The binder covers a compact surface on large ribosomal subunit protein uL11: a proline-rich loop, a short helix where glycine leaves the backbone exposed, nearby hydrophobic side chains and an arginine on a neighbouring strand.

Target sequence: MAKKEVAKIKLQIPAGAANPSPPVGPALGQHGLNIMAFCKEFNAKTMEQKGMITPVVITVYADRSFSFITKTPPASVLLIKAAKLEKGSGEPNRNKVGSVTMAQVEEIAALKMPDLTAKDLEAAKRNILGTARSMGIEVK

Starting minibinder, 67 residues: QDLEEIVRRMGWYSEEKAREALREARTMQKAIDKARAEGDPELVRRIRENFIEMIEFMRENGEYRLQ

Modelled complex:
Amino acid sequence: MAKKEVAKIKLQIPAGAANPSPPVGPALGQHGLNIMAFCKEFNAKTMEQKGMITPVVITVYADRSFSFITKTPPASVLLIKAAKLEKGSGEPNRNKVGSVTMAQVEEIAALKMPDLTAKDLEAAKRNILGTARSMGIEVK
Amino acid sequence: QDLEEIVRRMGWYSEEKAREALREARTMQKAIDKARAEGDPELVRRIRENFIEMIEFMRENGEYRLQ
Repeated sequence: MAKKEVAKIKLQIPAGAANPSPPVGPALGQHGLNIMAFCKEFNAKTMEQKGMITPVVITVYADRSFSFITKTPPASVLLIKAAKLEKGSGEPNRNKVGSVTMAQVEEIAALKMPDLTAKDLEAAKRNILGTARSMGIEVK
Repeated sequence: QDLEEIVRRMGWYSEEKAREALREARTMQKAIDKARAEGDPELVRRIRENFIEMIEFMRENGEYRLQ
């Protein structure tokens, strides 16, 4: 059942844009992995998040196979995109720099659920709202 | 240094890309040397093939702006 892990590879790869060039090629190539197979699987899995940098952890097994997990983009990145900003406020106190709707917060919370320690959607929503507040993004 | 020779034999129209390829050749050559010392010729072959694939991609796609 469990394959023997021999290494982990941690990378940051643009969603939908993995290719054999560095850093992907050398990181996987040194372990004899199928680089194109990884690129195809990663790009397919991350196609909906194209335009964002995706953290990935690749597990290398003794039989030269691999598995990987991806993390969704940080909540701050998702909120900036939803509010149509270039970046968050450097001074997030009382001055708002943009707004999102509660429906957008719910979508982000649902997307982020696998990466959050929150046990349910309401806890995830509170986490996202806190991040929005710290960035100066108003929720309507 | 087998992988470095491959890089030198390929035509590069960017000296910067040739240098990057040589750096990657040195790194991956260490992996080949380790696999060879461990008696794993299948891994040696796989690493070499992976290197060639990467290098051809780098040469052809020169950061999407070089022709």

All structures and outcomes here come from computational prediction, not from an assay. Each candidate is built on the best design so far, called the reference, and compared with it. Substitutions are always in the binder.

Will Phe57→Glu let the binder engage the target more strongly?

Prediction: No, less strongly. Phe57, on the binder's third helix, lies against target Asn19, Pro20 and Ser21, whereas glutamate keeps only Pro20. Binder Glu63 gains a hydrogen bond to target Ser21, but this apparently cannot replace the ring's broad cover of the loop.

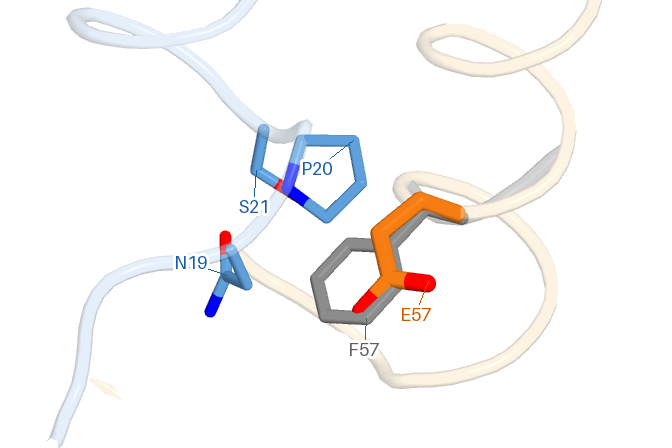
Phe57→Glu beside target Asn19, Pro20 and Ser21, with the old side chain gray, the new one orange and target residues blue. Here and below, any dashes link polar atoms that lie close in one sampled model; the text follows the consensus of the predictions, so the two can differ.

Does the Leu43→Tyr + Ile47→Asn + Met54→Tyr candidate retain, exceed or fall short of the reference's binding?

Prediction: It falls far short. The original third-helix residues rest on the target: Leu43 on Arg64, Ile47 on Gln30, and Met54 on Pro22 and Pro26. The candidate has no reliable placement. Bulky rings or a polar replacement may spoil the fit, but their effects cannot be separated.

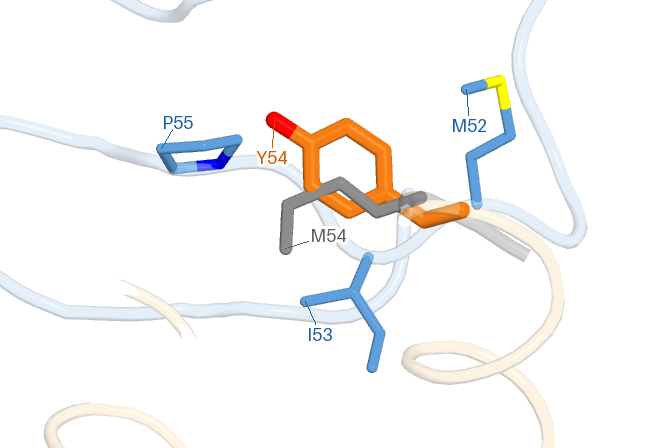
Met54→Tyr with target Met52, Ile53 and Pro55, the old binder laid onto the new pose.

Were the binder to carry Glu20→Ala + Arg36→Lys + Arg46→Phe, how would it fare?

Prediction: Likely far worse than the reference, and its position becomes uncertain. Binder Glu20 only grazes target Pro22, and Arg36 has no stable contact, but Arg46 hydrogen-bonds to the backbone of target Gly32. Phenylalanine's side chain cannot do so, making it the likeliest, though unproven, cause.

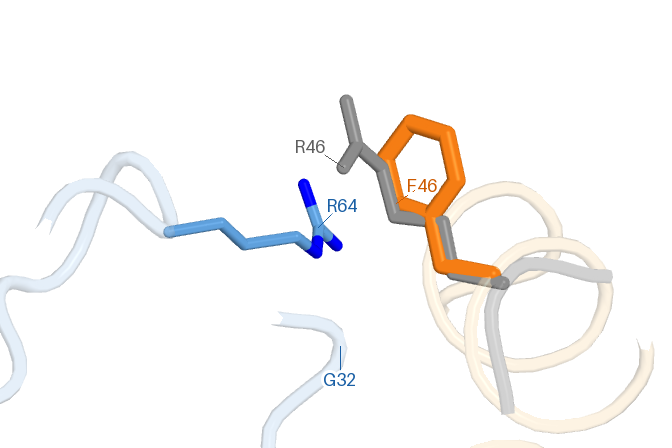
Arg46→Phe beside target Gly32 and Arg64.

Will Ala31→Thr strengthen the binder's hold?

Prediction: No, it weakens it. Ala31, on the second helix, sits against target Gln30, and with threonine no dependable pose emerges. The branched side chain may need more room than this spot offers.

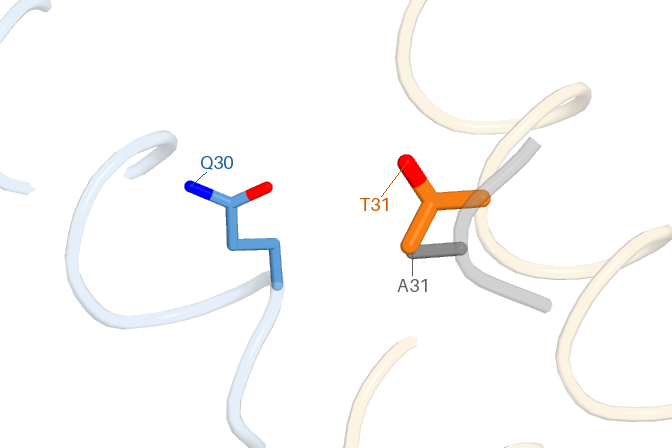
Ala31→Thr beside target Gln30.

Does Glu63→Arg match, exceed or fall short of the reference's binding?

Prediction: It slightly exceeds it and is carried forward. Neither side chain, late in the third helix, holds a contact with the target, so contacts do not explain the gain.

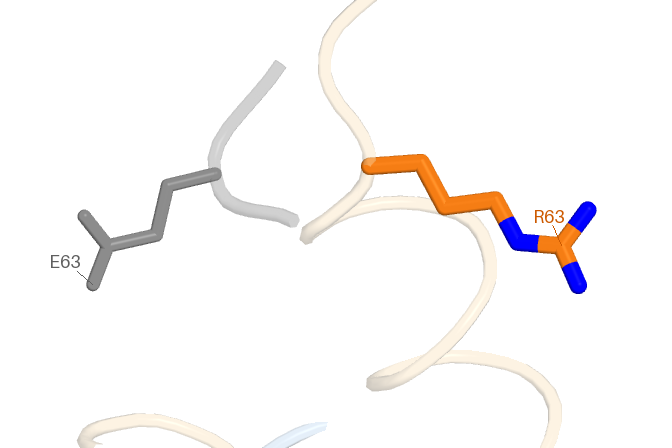
Glu63→Arg, the old binder laid onto the new pose, with no target residue close enough to draw.

How would a binder with Glu15→Pro + Glu20→Ile + Thr27→Lys fare?

Prediction: Likely on par with the reference, which stays. These second-helix positions are peripheral: 15 has no lasting contact, 20 brushes target Pro22 either way, and 27 loses a faint touch on target Gln30. Elsewhere, new packing by binder Tyr64 may offset losses at Met54 and Met58.

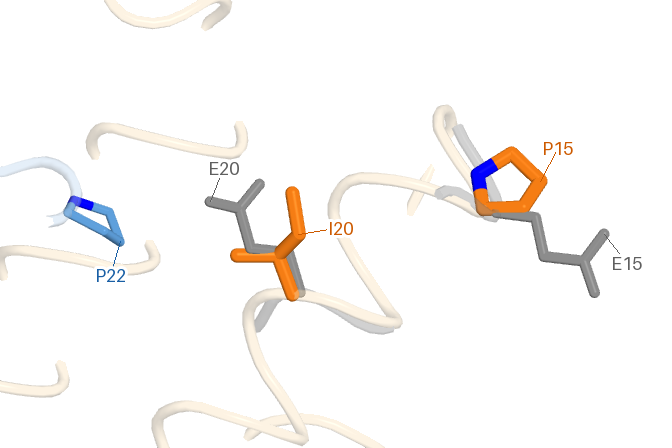
Glu20→Ile and Glu15→Pro with target Pro22.

Will Ala31→Leu let the binder engage more strongly?

Prediction: No, far less strongly. Alanine's contact with target Gln30 gives way to an unresolved pose. Since threonine also does worse here, and the larger leucine much worse, the space probably suits only a small side chain.

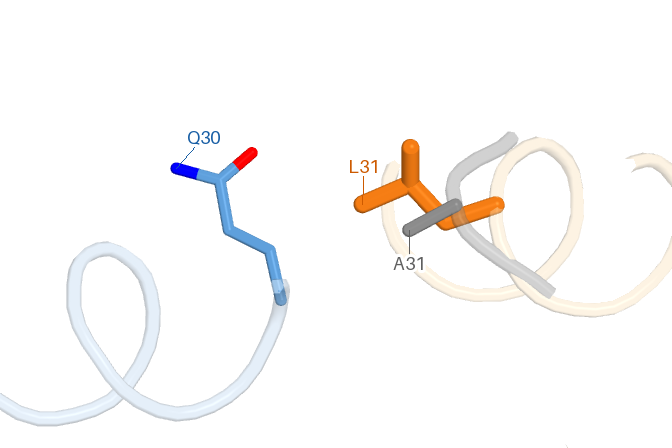
Ala31→Leu beside target Gln30.

Does Asp40→Trp + Glu42→Ala + Ile47→Ser retain, exceed or fall short of the reference's binding?

Prediction: It falls far short, with no trustworthy placement. In the reference, loop residue Asp40 forms a salt bridge with target Arg64, Ile47 leans on target Gln30, and Glu42 has no steady partner. Tryptophan removes the charge and serine most of the nonpolar bulk, so either could be responsible.

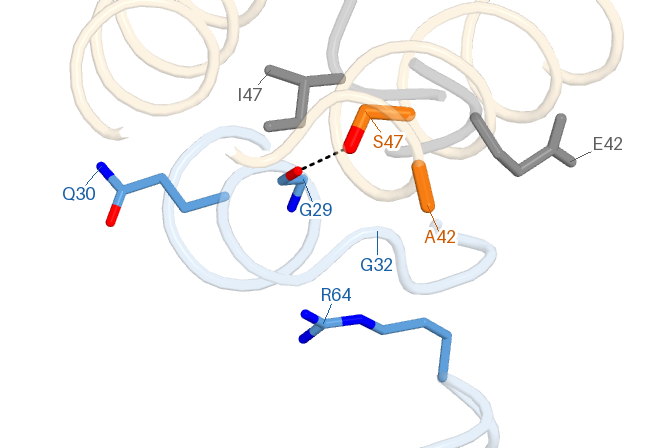
Ile47→Ser and Glu42→Ala with target Gly29, Gln30, Gly32 and Arg64.

Were the binder to carry Glu20→Ala + Thr27→Glu + Met54→Gln, how would it compare?

Prediction: Likely worse than the reference. Met54 spans target Pro20, Pro22, Gly25 and Pro26, and glutamine keeps all but Pro22. A polar amide plausibly suits these rings less well. However, positions 20 and 27 also lose their light contacts, and binder Glu24 leaves target Pro26, so the cause is not isolated.

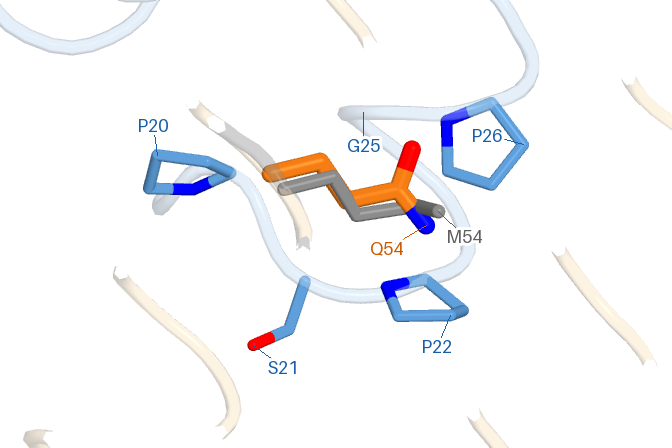
Met54→Gln beside target Pro20, Ser21, Pro22, Gly25 and Pro26.

Will Arg46→Gln + Asn50→His + Phe57→Ser tighten the interaction?

Prediction: No, it becomes much weaker, and the binder cannot be placed with confidence. Asn50 originally hydrogen-bonds to the backbone of target Gly29 and Leu33, a geometry histidine may not reproduce. Arg46, which lies on target Gly32 and Arg64, shortens at the same time, and the loop-covering ring of Phe57 disappears. All could contribute.

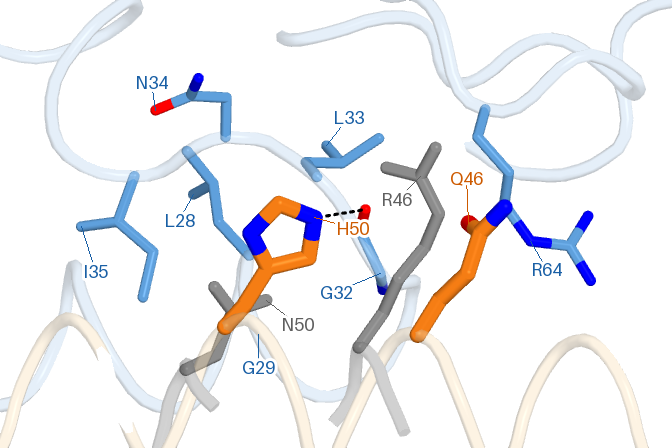
Asn50→His and Arg46→Gln with target residues including Gly29, Gly32, Leu33, Ile35 and Arg64.

Does the Glu53→Leu candidate retain, exceed or fall short of the reference's binding?

Prediction: It exceeds it and becomes the reference. Glutamate at this third-helix position touches target Met36, while leucine reaches Pro20 as well. A hydrophobic side chain probably suits these nonpolar neighbours better, enough to outweigh Met54 losing target Gly25, and Phe57 and Met58 losing target Ser21.

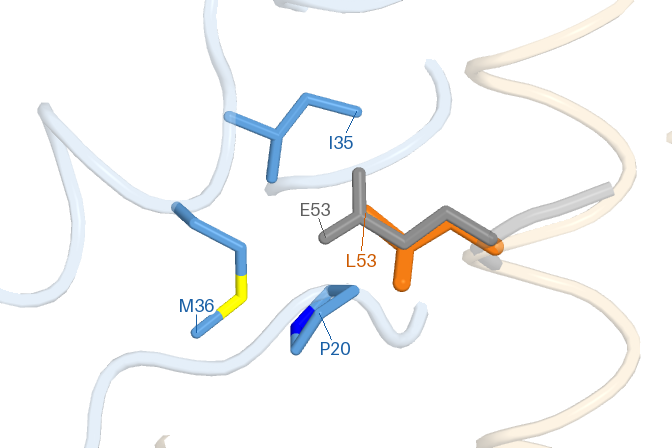
Glu53→Leu beside target Pro20, Ile35 and Met36.

How would the binder fare with Met28→Leu?

Prediction: Likely level with the reference, so methionine stays. This second-helix position trades target Gly29 for Gln30, apparently an even exchange. The binder's tail gains packing on target Ala17 and Asn19, but also brings its Arg65 near the like-charged target Lys50.

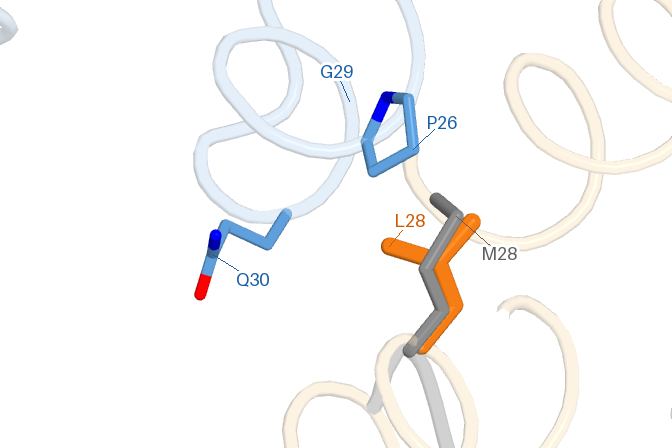
Met28→Leu beside target Pro26, Gly29 and Gln30.

Will Met10→Arg + Lys17→Leu + Ala18→Glu let the binder engage more strongly?

Prediction: Yes, slightly, and all three are kept. These loop and second-helix positions make no stable target contact before or after. Binder Met28 newly meets target Pro26, which suggests an indirect effect that cannot be assigned to one substitution.

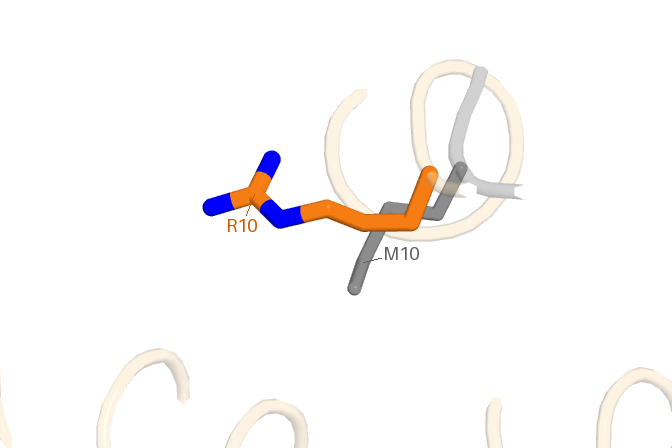
Met10→Arg, with no target residue near enough to draw.

Does Glu38→Ala + Asn61→Glu + Tyr64→Arg match, exceed or fall short of the reference's binding?

Prediction: It exceeds it, and the set is carried forward. None of the new side chains settles on the target, and position 61 gives up glancing contact with target Asn19 and Ser21. Binder Phe57 now reaches target Met36, which may help, though the responsible substitution is unknown.

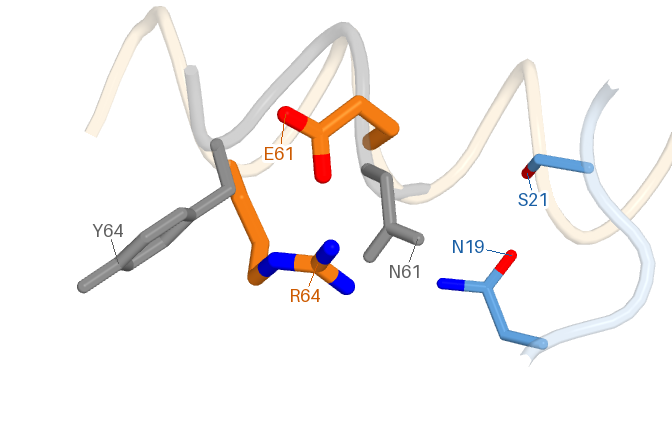
Asn61→Glu and Tyr64→Arg with target Asn19 and Ser21.

Were the binder to carry Ser14→Leu, how would it fare?

Prediction: Likely a little better than the reference, which it replaces. This loop position has no persistent target contact with either side chain, leaving the gain unexplained.

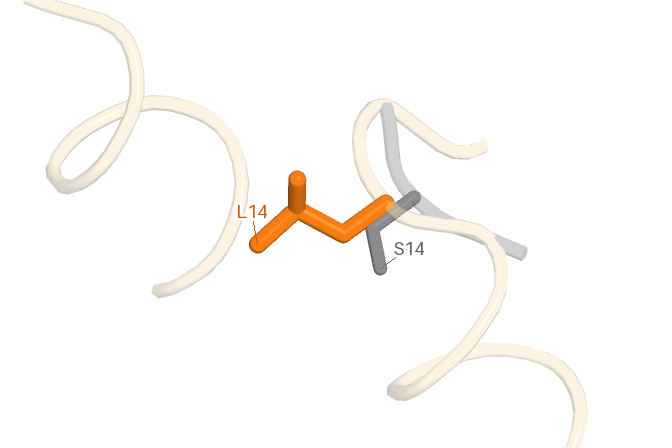
Ser14→Leu, with no target residue within drawing range.

Will Leu22→Asp give the binder a stronger hold?

Prediction: No, about the same, and leucine stays. Neither residue at this second-helix position engages the target steadily. Binder Leu43 slips off target Arg64 at no evident cost.

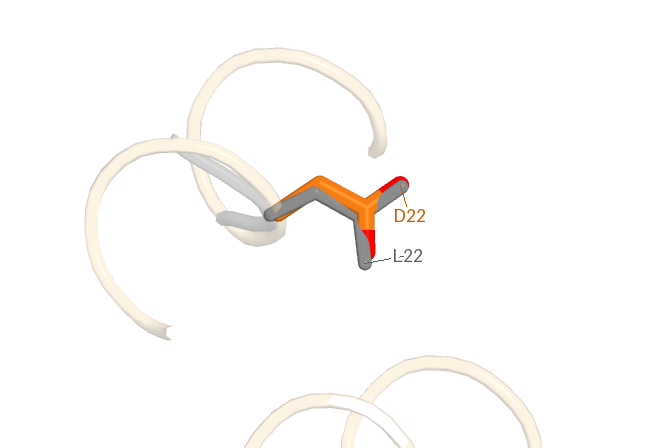
Leu22→Asp, with no target residue close enough to show.

Does Glu24→Phe retain, exceed or fall short of the reference's binding?

Prediction: It retains it and is not adopted. Both side chains reach from the second helix to target Pro22 and Pro26. Other shifts seem to cancel: binder Met28 gains target Gln30, for example, while Phe57 loses target Met36.

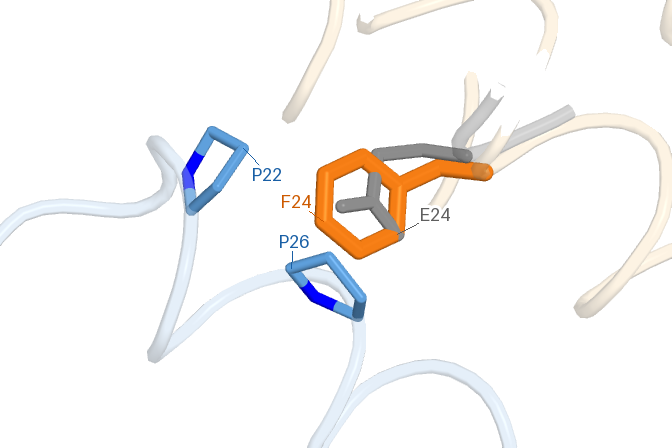
Glu24→Phe beside target Pro22 and Pro26.

The best design overall carries Met10→Arg + Ser14→Leu + Lys17→Leu + Ala18→Glu + Glu38→Ala + Glu53→Leu + Asn61→Glu + Glu63→Arg + Tyr64→Arg. It is predicted to bind far better than the starting design, with a confidently modelled interface.

Final sequence: QDLEEIVRRRGWYLEELEREALREARTMQKAIDKARAAGDPELVRRIRENFILMIEFMREEGRRRLQ

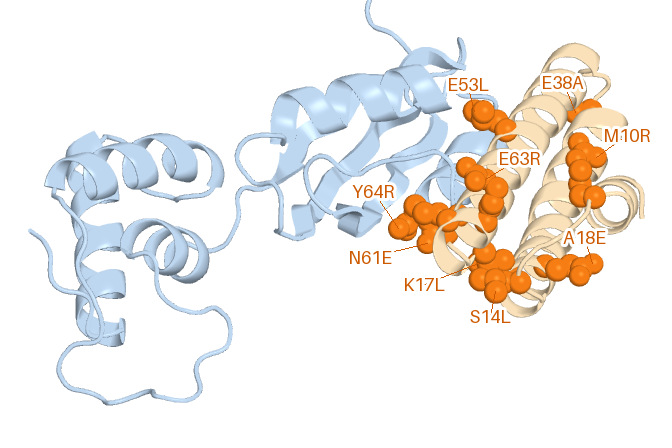
The final complex, with the target pale blue, the binder pale orange and side chains that differ from the start as orange spheres.

What does this target want from a binder?

The predictions favor a nonpolar face on the third helix, with Leu53, Met54, Phe57 and Met58 covering the target's Asn19 to Pro22 loop, Pro26 and Met36. Single substitutions support leucine over glutamate at 53 and phenylalanine over glutamate at 57. They also favor a small residue, alanine, at binder position 31 opposite target Gln30.

The favored designs keep Asn50 and Arg46 for hydrogen bonds to the target backbone, Asp40 for the salt bridge with target Arg64, and Ile47 for packing on target Gln30. The evidence for these, as for Met54, comes only from combined substitutions. Binder position 24 tolerates phenylalanine and 28 tolerates leucine, and changes outside the interface can help for less clear reasons.

The predictions argue against adding bulk at 31, putting charged or polar residues on the nonpolar face, and replacing several central contact residues at once.